The target, the bacterial transcriptional repressor NrdR: MRCPKCSSTETKVIDSRVGKSETSIRRRRECLSCEYRFTTIEEVLRENLRVIKMDQSREDFDRSKMLKGIRKAIEGRPVEMERIDMMIADIVDCLQKEFFDEIPSRAIGEEIMNRLKQIDQIAYVRFAIAYKDIRDIAELEQEISVLNQ

The starting design, a 71-residue minibinder: QSNGWASIFEPDGRRFPRRYRRNLRILIAMFEEELRELKEMEERGEMTPEDRARQRRYEAILALLRYELSQ

The predicted pose of the binder on its target:
Amino acid sequence: MRCPKCSSTETKVIDSRVGKSETSIRRRRECLSCEYRFTTIEEVLRENLRVIKMDQSREDFDRSKMLKGIRKAIEGRPVEMERIDMMIADIVDCLQKEFFDEIPSRAIGEEIMNRLKQIDQIAYVRFAIAYKDIRDIAELEQEISVLNQ
Amino acid sequence: QSNGWASIFEPDGRRFPRRYRRNLRILIAMFEEELRELKEMEERGEMTPEDRARQRRYEAILALLRYELSQ
């Protein structure tokens, strides 16, 4: 694995954590040349995974699209990207176990919200307003009341 | 109508979806009105502990919504 700072291929694994569904592994690595530490994620990929949208249209499952959406929700928040990468790996693992080759877009959004609730409450609220199209005080208060307990 | 969550988080531009920003404005106005009413209750000494907790929650939510709209 090439060091992202100095491009050396001499790195060592200093810690490994297995994801909840055991189809992903997070590894902490250290470059032997420059001692830079970085994290890699290994996960089982299924080819031909697709997302079924509410209008019944389909698109290829795209992990980077999930990442882009989550990054917007955590903008300016004290959340490490390593934690977000692990969250996405856990979401993908769970969705692959529950759905064979087509994943409803609603399921993706709900999994993201469930995990953001545990990571950063502000990011959760941002995502909820966008995902659930919240335009009513009662709806927003209901989402936030869960966070206060 | 598209599924809004994916489109508002895509990096094809520097803009939030028009619907998201509209929702922020609507919510801000609603929370401002509720907080106005709670302040009047406070000035009359009519607030319960539950009302005070609600006031604190609404103030935090309003601050978030204003920050989001200012971006």

The site was largely helical. It offered nonpolar side chains, including target Ile122, Phe127, Ile129, Ile137 and Leu140, among charged ones such as Arg126, Asp133 and Glu141. The binder met it with an N-terminal loop and two helices.

All structures, and all effects on binding, were computed rather than measured. Each round made replacements in the best binder so far, called the template.

## Round 1: L27K and E34S

Binder Leu27 lay against target Ile134, Arg135, Asp136 and Leu140, and binder Glu34 against Ile137. The pair of replacements was predicted to impair binding. No reliable pose emerged. Burying a lysine may have been costly, though its effect was not isolated.

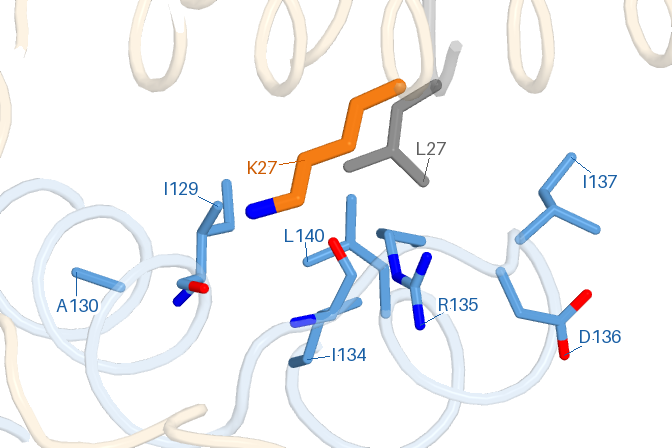
L27K laid onto the earlier pose, with the old side chain gray, the new one orange and target residues, including Ile134 and Leu140, blue. Dashes in these pictures mark polar contacts in a single prediction; the text follows the consensus of the predictions, so the two can differ.

## Round 2: F16L

Binder Phe16, in the first helix, rested on target Lys72. Leucine underperformed in silico. The variant could not be placed with confidence, so a need for the phenyl ring was only an inference.

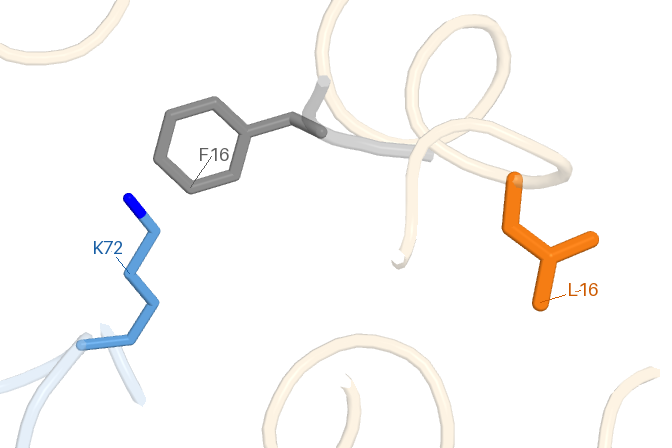
F16L laid onto the earlier pose, beside target Lys72.

## Round 3: Q1N and L64F

Binder Gln1 had no lasting contact, while Leu64, in the second helix, touched target Ile122. This variant came out far ahead in the prediction and became the template. Asn1 stayed free, but Phe64 reached target Val125 as well as Ile122. Wider nonpolar coverage was the likelier explanation, although neither replacement was tested alone.

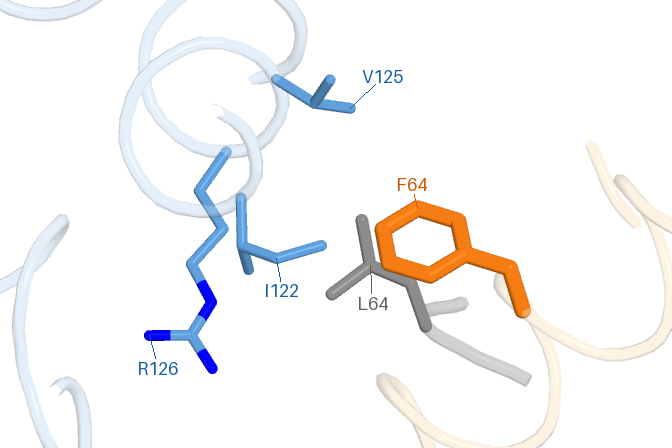
L64F with target Ile122, Val125 and Arg126.

## Round 4: F9V and E34L

In the new template, loop residue Phe9 contacted target Val51, Lys65, Met66 and Ile108, and its backbone hydrogen-bonded to Lys53. Binder Glu34 still met target Ile137. The replacements were computed to be highly unfavorable. Val9 kept only Lys65, Leu34 had no steady partner, and binder Phe16 and Tyr58 lost target Phe127 and Ile137, respectively. Either change could have loosened the interface.

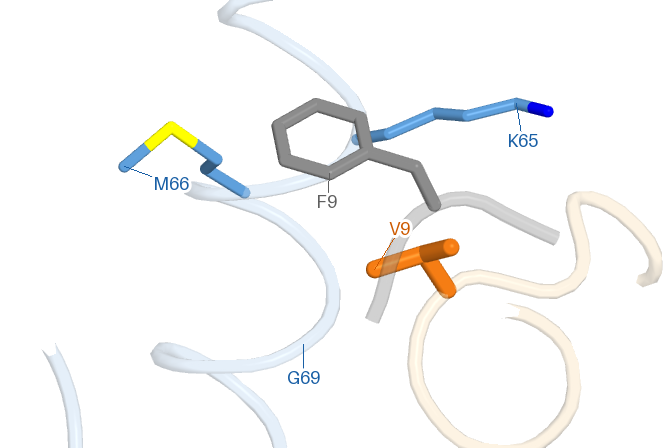
F9V near target Lys65, Met66 and Gly69, with the old binder laid onto the new pose.

## Round 5: F16I

Binder Phe16 now sat among target Lys72, Ala73, Phe127, Ala130 and Tyr131. Isoleucine was expected to hurt binding severely. It held no steady contact, the pose shifted, and binder Trp5 lost target Arg106, Met113 and Lys132. A short, branched side chain probably could not fill the ring's space.

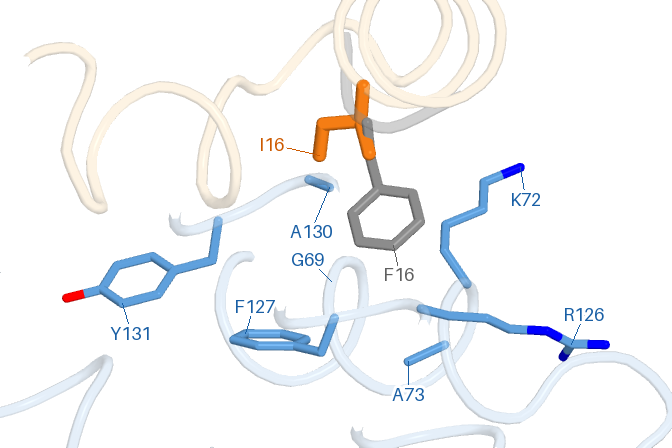
F16I amid target Lys72, Phe127, Ala130 and Tyr131.

## Round 6: R19Q and F31Q

Binder Arg19 touched target Ala130, and Phe31 covered target Ile137 and Leu140. The double glutamine variant came out behind in the prediction. Gln19 hydrogen-bonded to target Asp133 and the Ala130 backbone, but Gln31 gave up Leu140, and binder Glu34 and Tyr58 lost Ile137. The lost packing may have outweighed the new bonds.

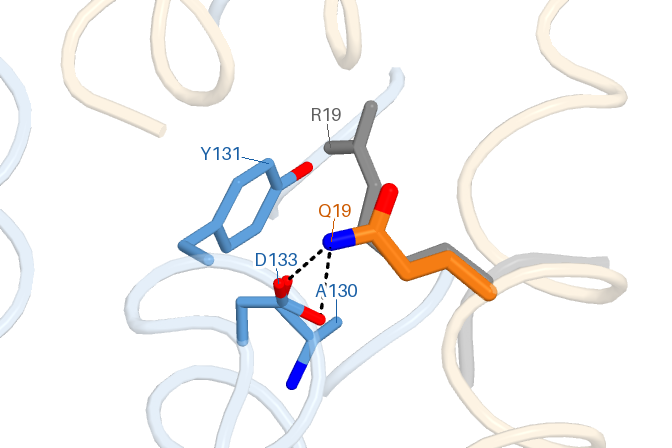
R19Q with target Ala130, Tyr131 and Asp133.

## Round 7: P11E and M30I

Binder Pro11 grazed target Lys65, while Met30 lay along target Arg135, Asp136 and Ile137. These replacements were predicted to impair binding greatly. No trustworthy pose showed why. Removing proline can loosen a loop, and isoleucine suits helices less well than methionine, so both were suspects.

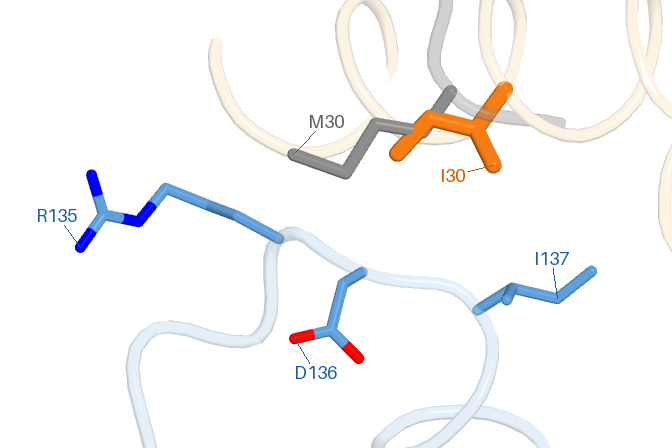
M30I beside target Arg135, Asp136 and Ile137.

## Round 8: S7T

Ser7, in the binder's loop, only brushed target Tyr131. Threonine left predicted binding essentially unchanged, and the template was kept. Thr7 made no steady contact, suggesting that the original touch contributed little.

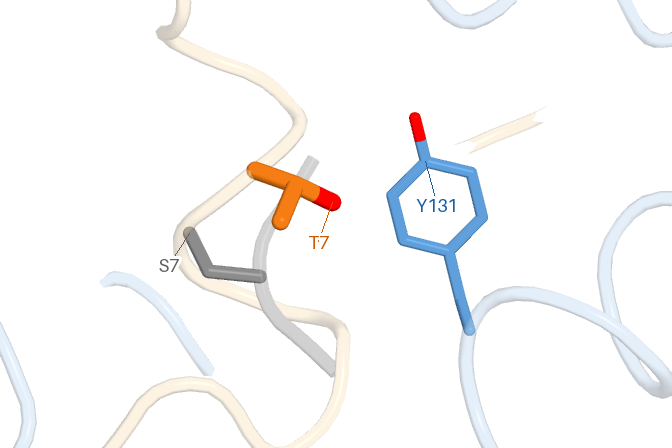
S7T near target Tyr131, with the old binder laid onto the new pose.

## Round 9: F9D and L65K

Binder Phe9 occupied the patch around target Val51, Met66 and Ile108, and Leu65 touched target Leu140. The variant underperformed badly in silico and gave no dependable pose. Both replacements put charge where nonpolar surfaces had met, which probably made shedding water costly.

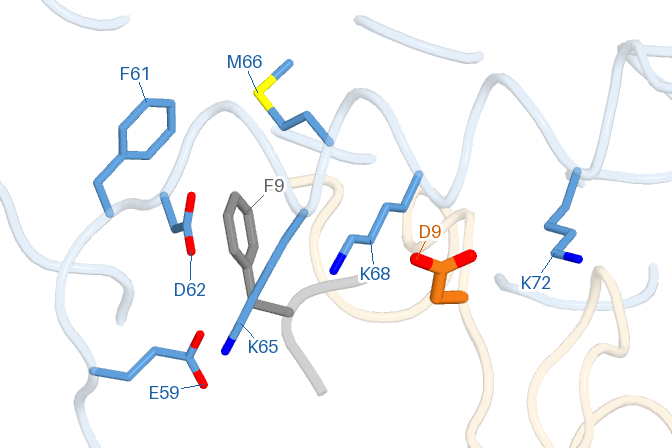
F9D laid onto the earlier pose, near target Phe61, Asp62, Lys65 and Met66.

## Round 10: F16Y and R22L

Binder Phe16 lay between the target helices bearing Lys72 and Phe127. Binder Arg22 formed a salt bridge with target Asp133, close to the like charge of Arg135. Together the replacements were computed to be unfavorable. Tyr16 lost target Ala73 and Phe127, and Leu22 merely skimmed Arg135. A poorly accommodated hydroxyl or the missing salt bridge could have been responsible.

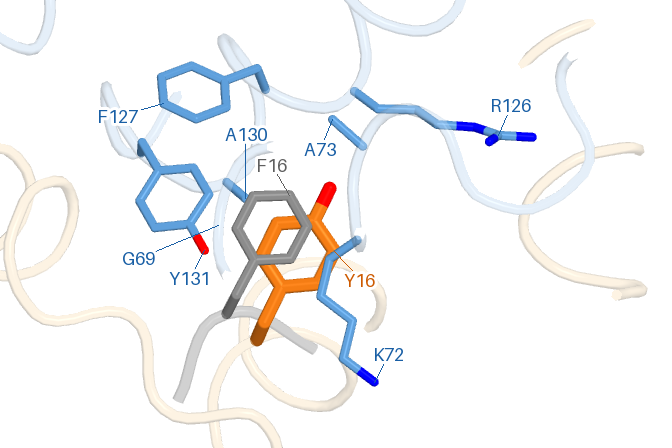
F16Y among target Lys72, Ala73, Phe127 and Tyr131.

## Round 11: F9W and E34W

Binder Phe9 sat by target Val51, Lys65, Met66 and Ile108, and Glu34 by target Ile137. The two tryptophans were expected to hurt binding greatly. Yet Trp9 kept most of the old partners and added target Phe61, while Trp34 still met Ile137. The contacts did not explain this result.

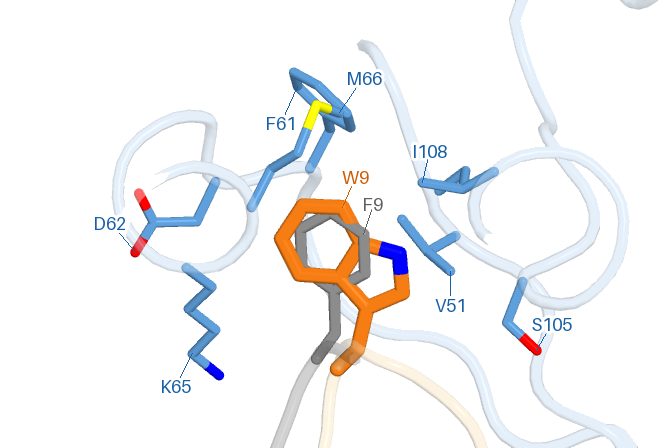
F9W with target Val51, Phe61, Met66 and Ile108.

## Round 12: Y20Q and R57K

Binder Tyr20 leaned on target Arg126, Ile129 and Ala130, and Arg57 formed a salt bridge with target Glu141. The prediction put this variant far behind, with no reliable pose. Since lysine preserved the charge, losing the aromatic ring seemed the likelier cause, though it was not isolated here.

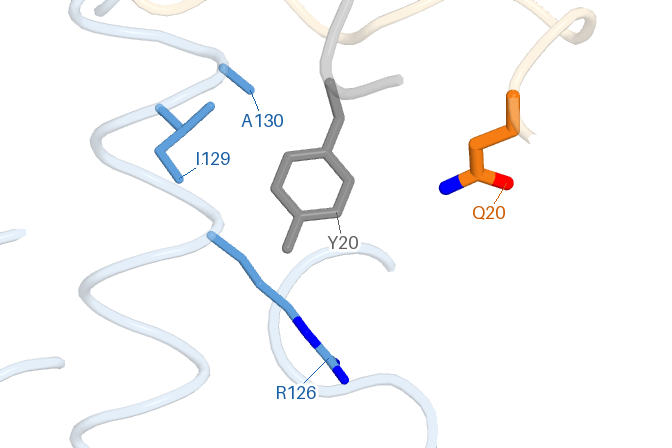
Y20Q laid onto the earlier pose, by target Arg126, Ile129 and Ala130.

## Round 13: F9N and F31I

Binder Phe9 covered the patch around target Met66, and Phe31 spanned target Ile137 and Leu140. Predicted binding stayed about level, so the template stood. Asn9 made only glancing contacts, and Ile31 kept just Ile137. The thinner packing did not account for this tolerance, which suggested that neither ring was indispensable and cautioned against blaming earlier losses on position 9 alone.

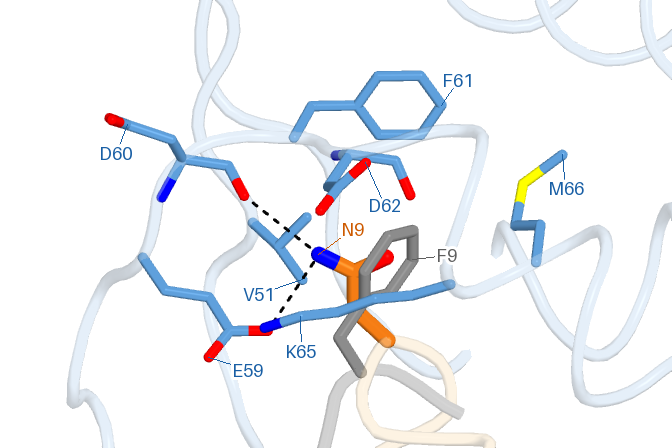
F9N near target Val51, Glu59, Lys65 and Met66.

## Round 14: E68M

Glu68, in the binder's second helix, formed a salt bridge with target Arg126. Methionine was predicted to impair binding sharply. The complex could not be modelled confidently, but a neutral side chain cannot make that bridge, which plausibly anchored the helix.

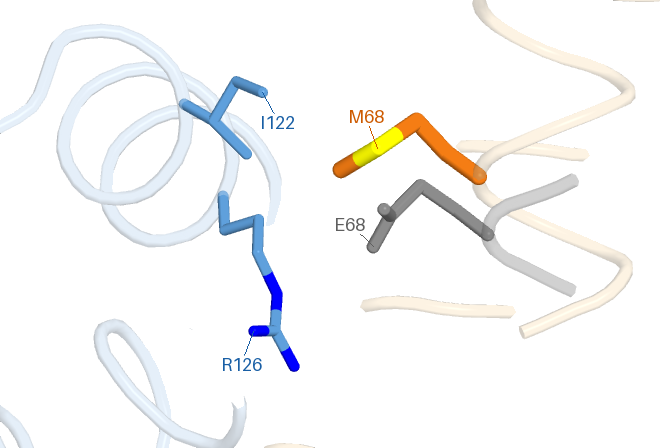
E68M with target Ile122 and Arg126.

## Round 15: M30K

Binder Met30 ran alongside target Arg135, Asp136 and Ile137. Lysine outperformed it in silico and entered the template. Lys30 kept Ile137 and hydrogen-bonded to the Arg135 backbone, while binder Trp5 gained target Glu110. A flexible chain with a positive tip apparently suited this partly polar surface.

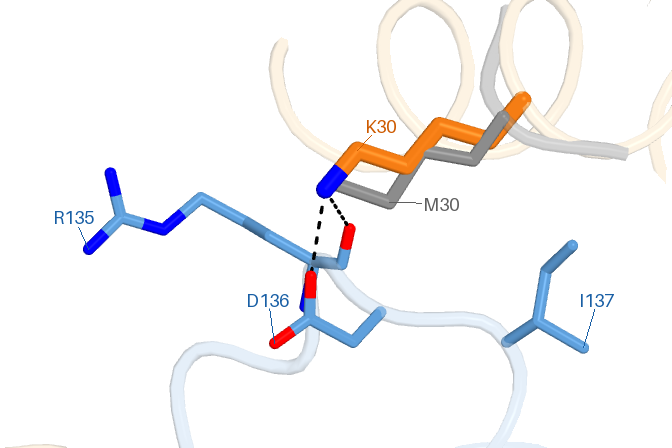
M30K beside target Arg135, Asp136 and Ile137.

## Round 16: K30R

Binder Lys30 engaged the target's Arg135 backbone and Ile137. Arginine was computed to be about neutral, and lysine stayed. Arg30 preserved both interactions and also touched target Asp136, so either long, basic residue seemed able to serve.

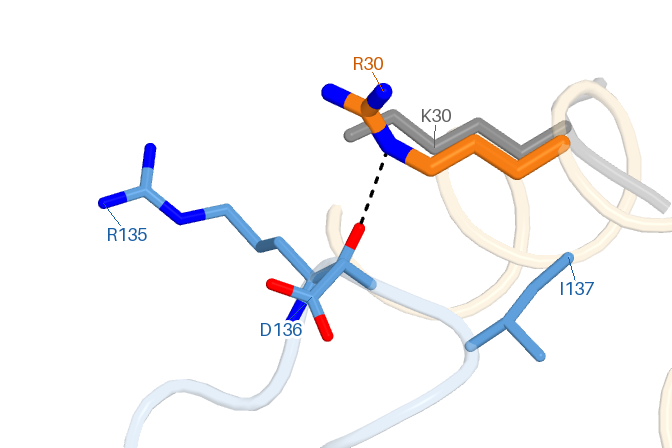
K30R against target Arg135, Asp136 and Ile137.

## Round 17: A6L and S7E

Binder Ala6 shared a backbone-to-backbone hydrogen bond with target Tyr131, which Ser7 touched lightly. The replacements were predicted to improve binding, and both were carried forward. Leu6 kept the bond and added packing against Tyr131. Glu7 lay against target Lys53 and hydrogen-bonded to Ser105 and the Met54 backbone. Together they probably secured the loop, though their separate shares were unknown.

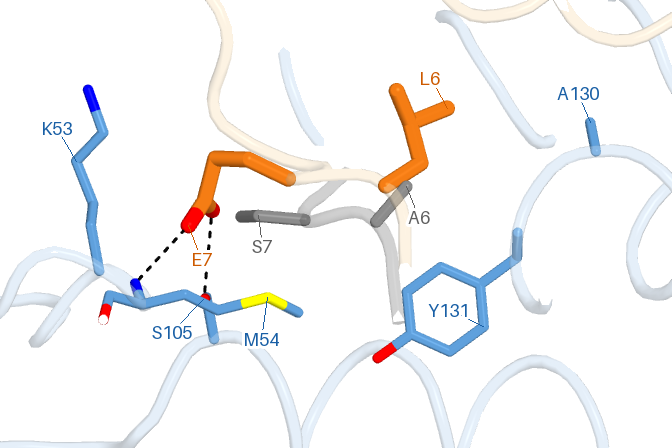
S7E and A6L with target Lys53, Met54, Ser105 and Tyr131.

## Round 18: F16H and Y58H

Binder Phe16 contacted target Gly69, Lys72, Phe127 and Ala130. Binder Tyr58 touched target Ile137 and hydrogen-bonded to Glu141. The histidines came out behind in the prediction. His16 had no stable partner, His58 kept only Glu141, and the pose moved. The smaller, more polar rings likely covered these surfaces less well.

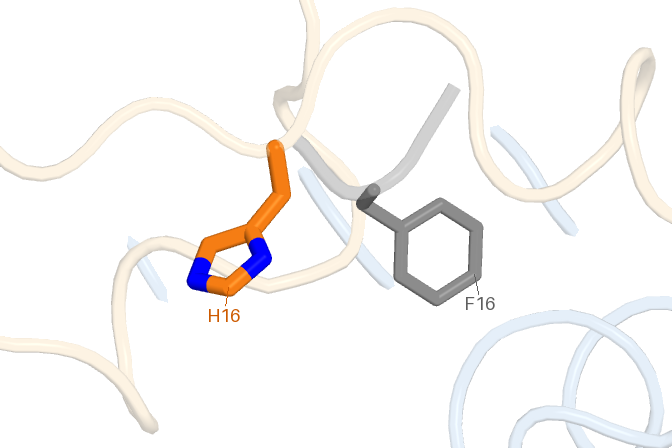
F16H, with the old binder laid onto the new pose and no target residue close enough to draw.

## Round 19: Y20R

Binder Tyr20 rested on target Arg126 and Ile129. Arginine was computed to be strongly unfavorable. It lost that packing and brought a positive charge near Arg126, so repulsion may have compounded the loss of the ring.

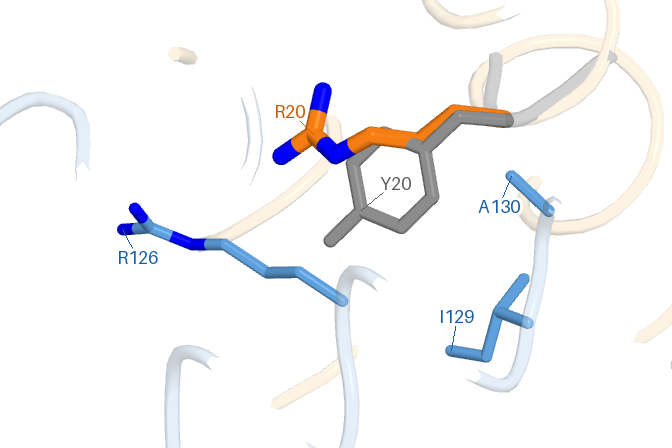
Y20R with target Arg126, Ile129 and Ala130.

## What the predictions favored

The best design carried Q1N, A6L, S7E, M30K and L64F. It came out far ahead of the start in the prediction, with a confidently modelled interface.

Its sequence: NSNGWLEIFEPDGRRFPRRYRRNLRILIAKFEEELRELKEMEERGEMTPEDRARQRRYEAILAFLRYELSQ

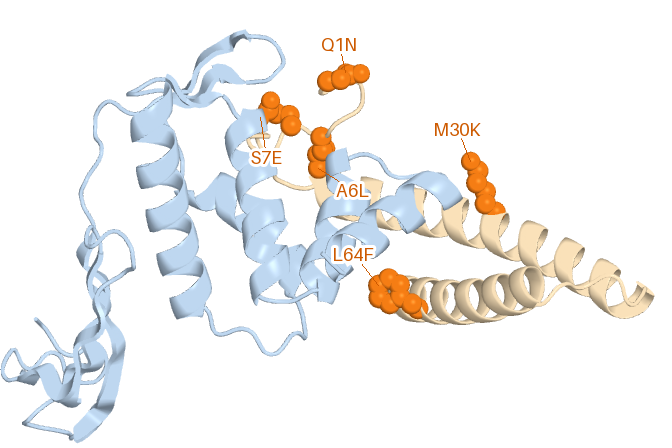
The whole final complex, with the target pale blue, the binder pale orange and side chains that differ from the start as orange spheres.

In the binder's first helix, the predictions favored phenylalanine at 16, between target Lys72 and Phe127, and tyrosine at 20, against target Arg126 and Ile129. Position 30 did best with lysine or arginine reaching the target's Arg135 backbone. In the second helix, they favored glutamate at 68, opposite target Arg126.

Paired replacements gave less direct support to phenylalanine at 64 over target Ile122 and Val125, leucines at 27 and 65 against target Leu140, and Leu6 with Glu7 in the binder's loop. Binder positions 9 and 31 tolerated asparagine and isoleucine together. Every variant replacing binder Glu34 fell behind, though always alongside another change.

The predictions argued most clearly against aliphatic replacements at 16, a positive charge at 20 and loss of the acid at 68. More tentatively, they disfavored polar rings at 16 and charges placed on the target's nonpolar patches.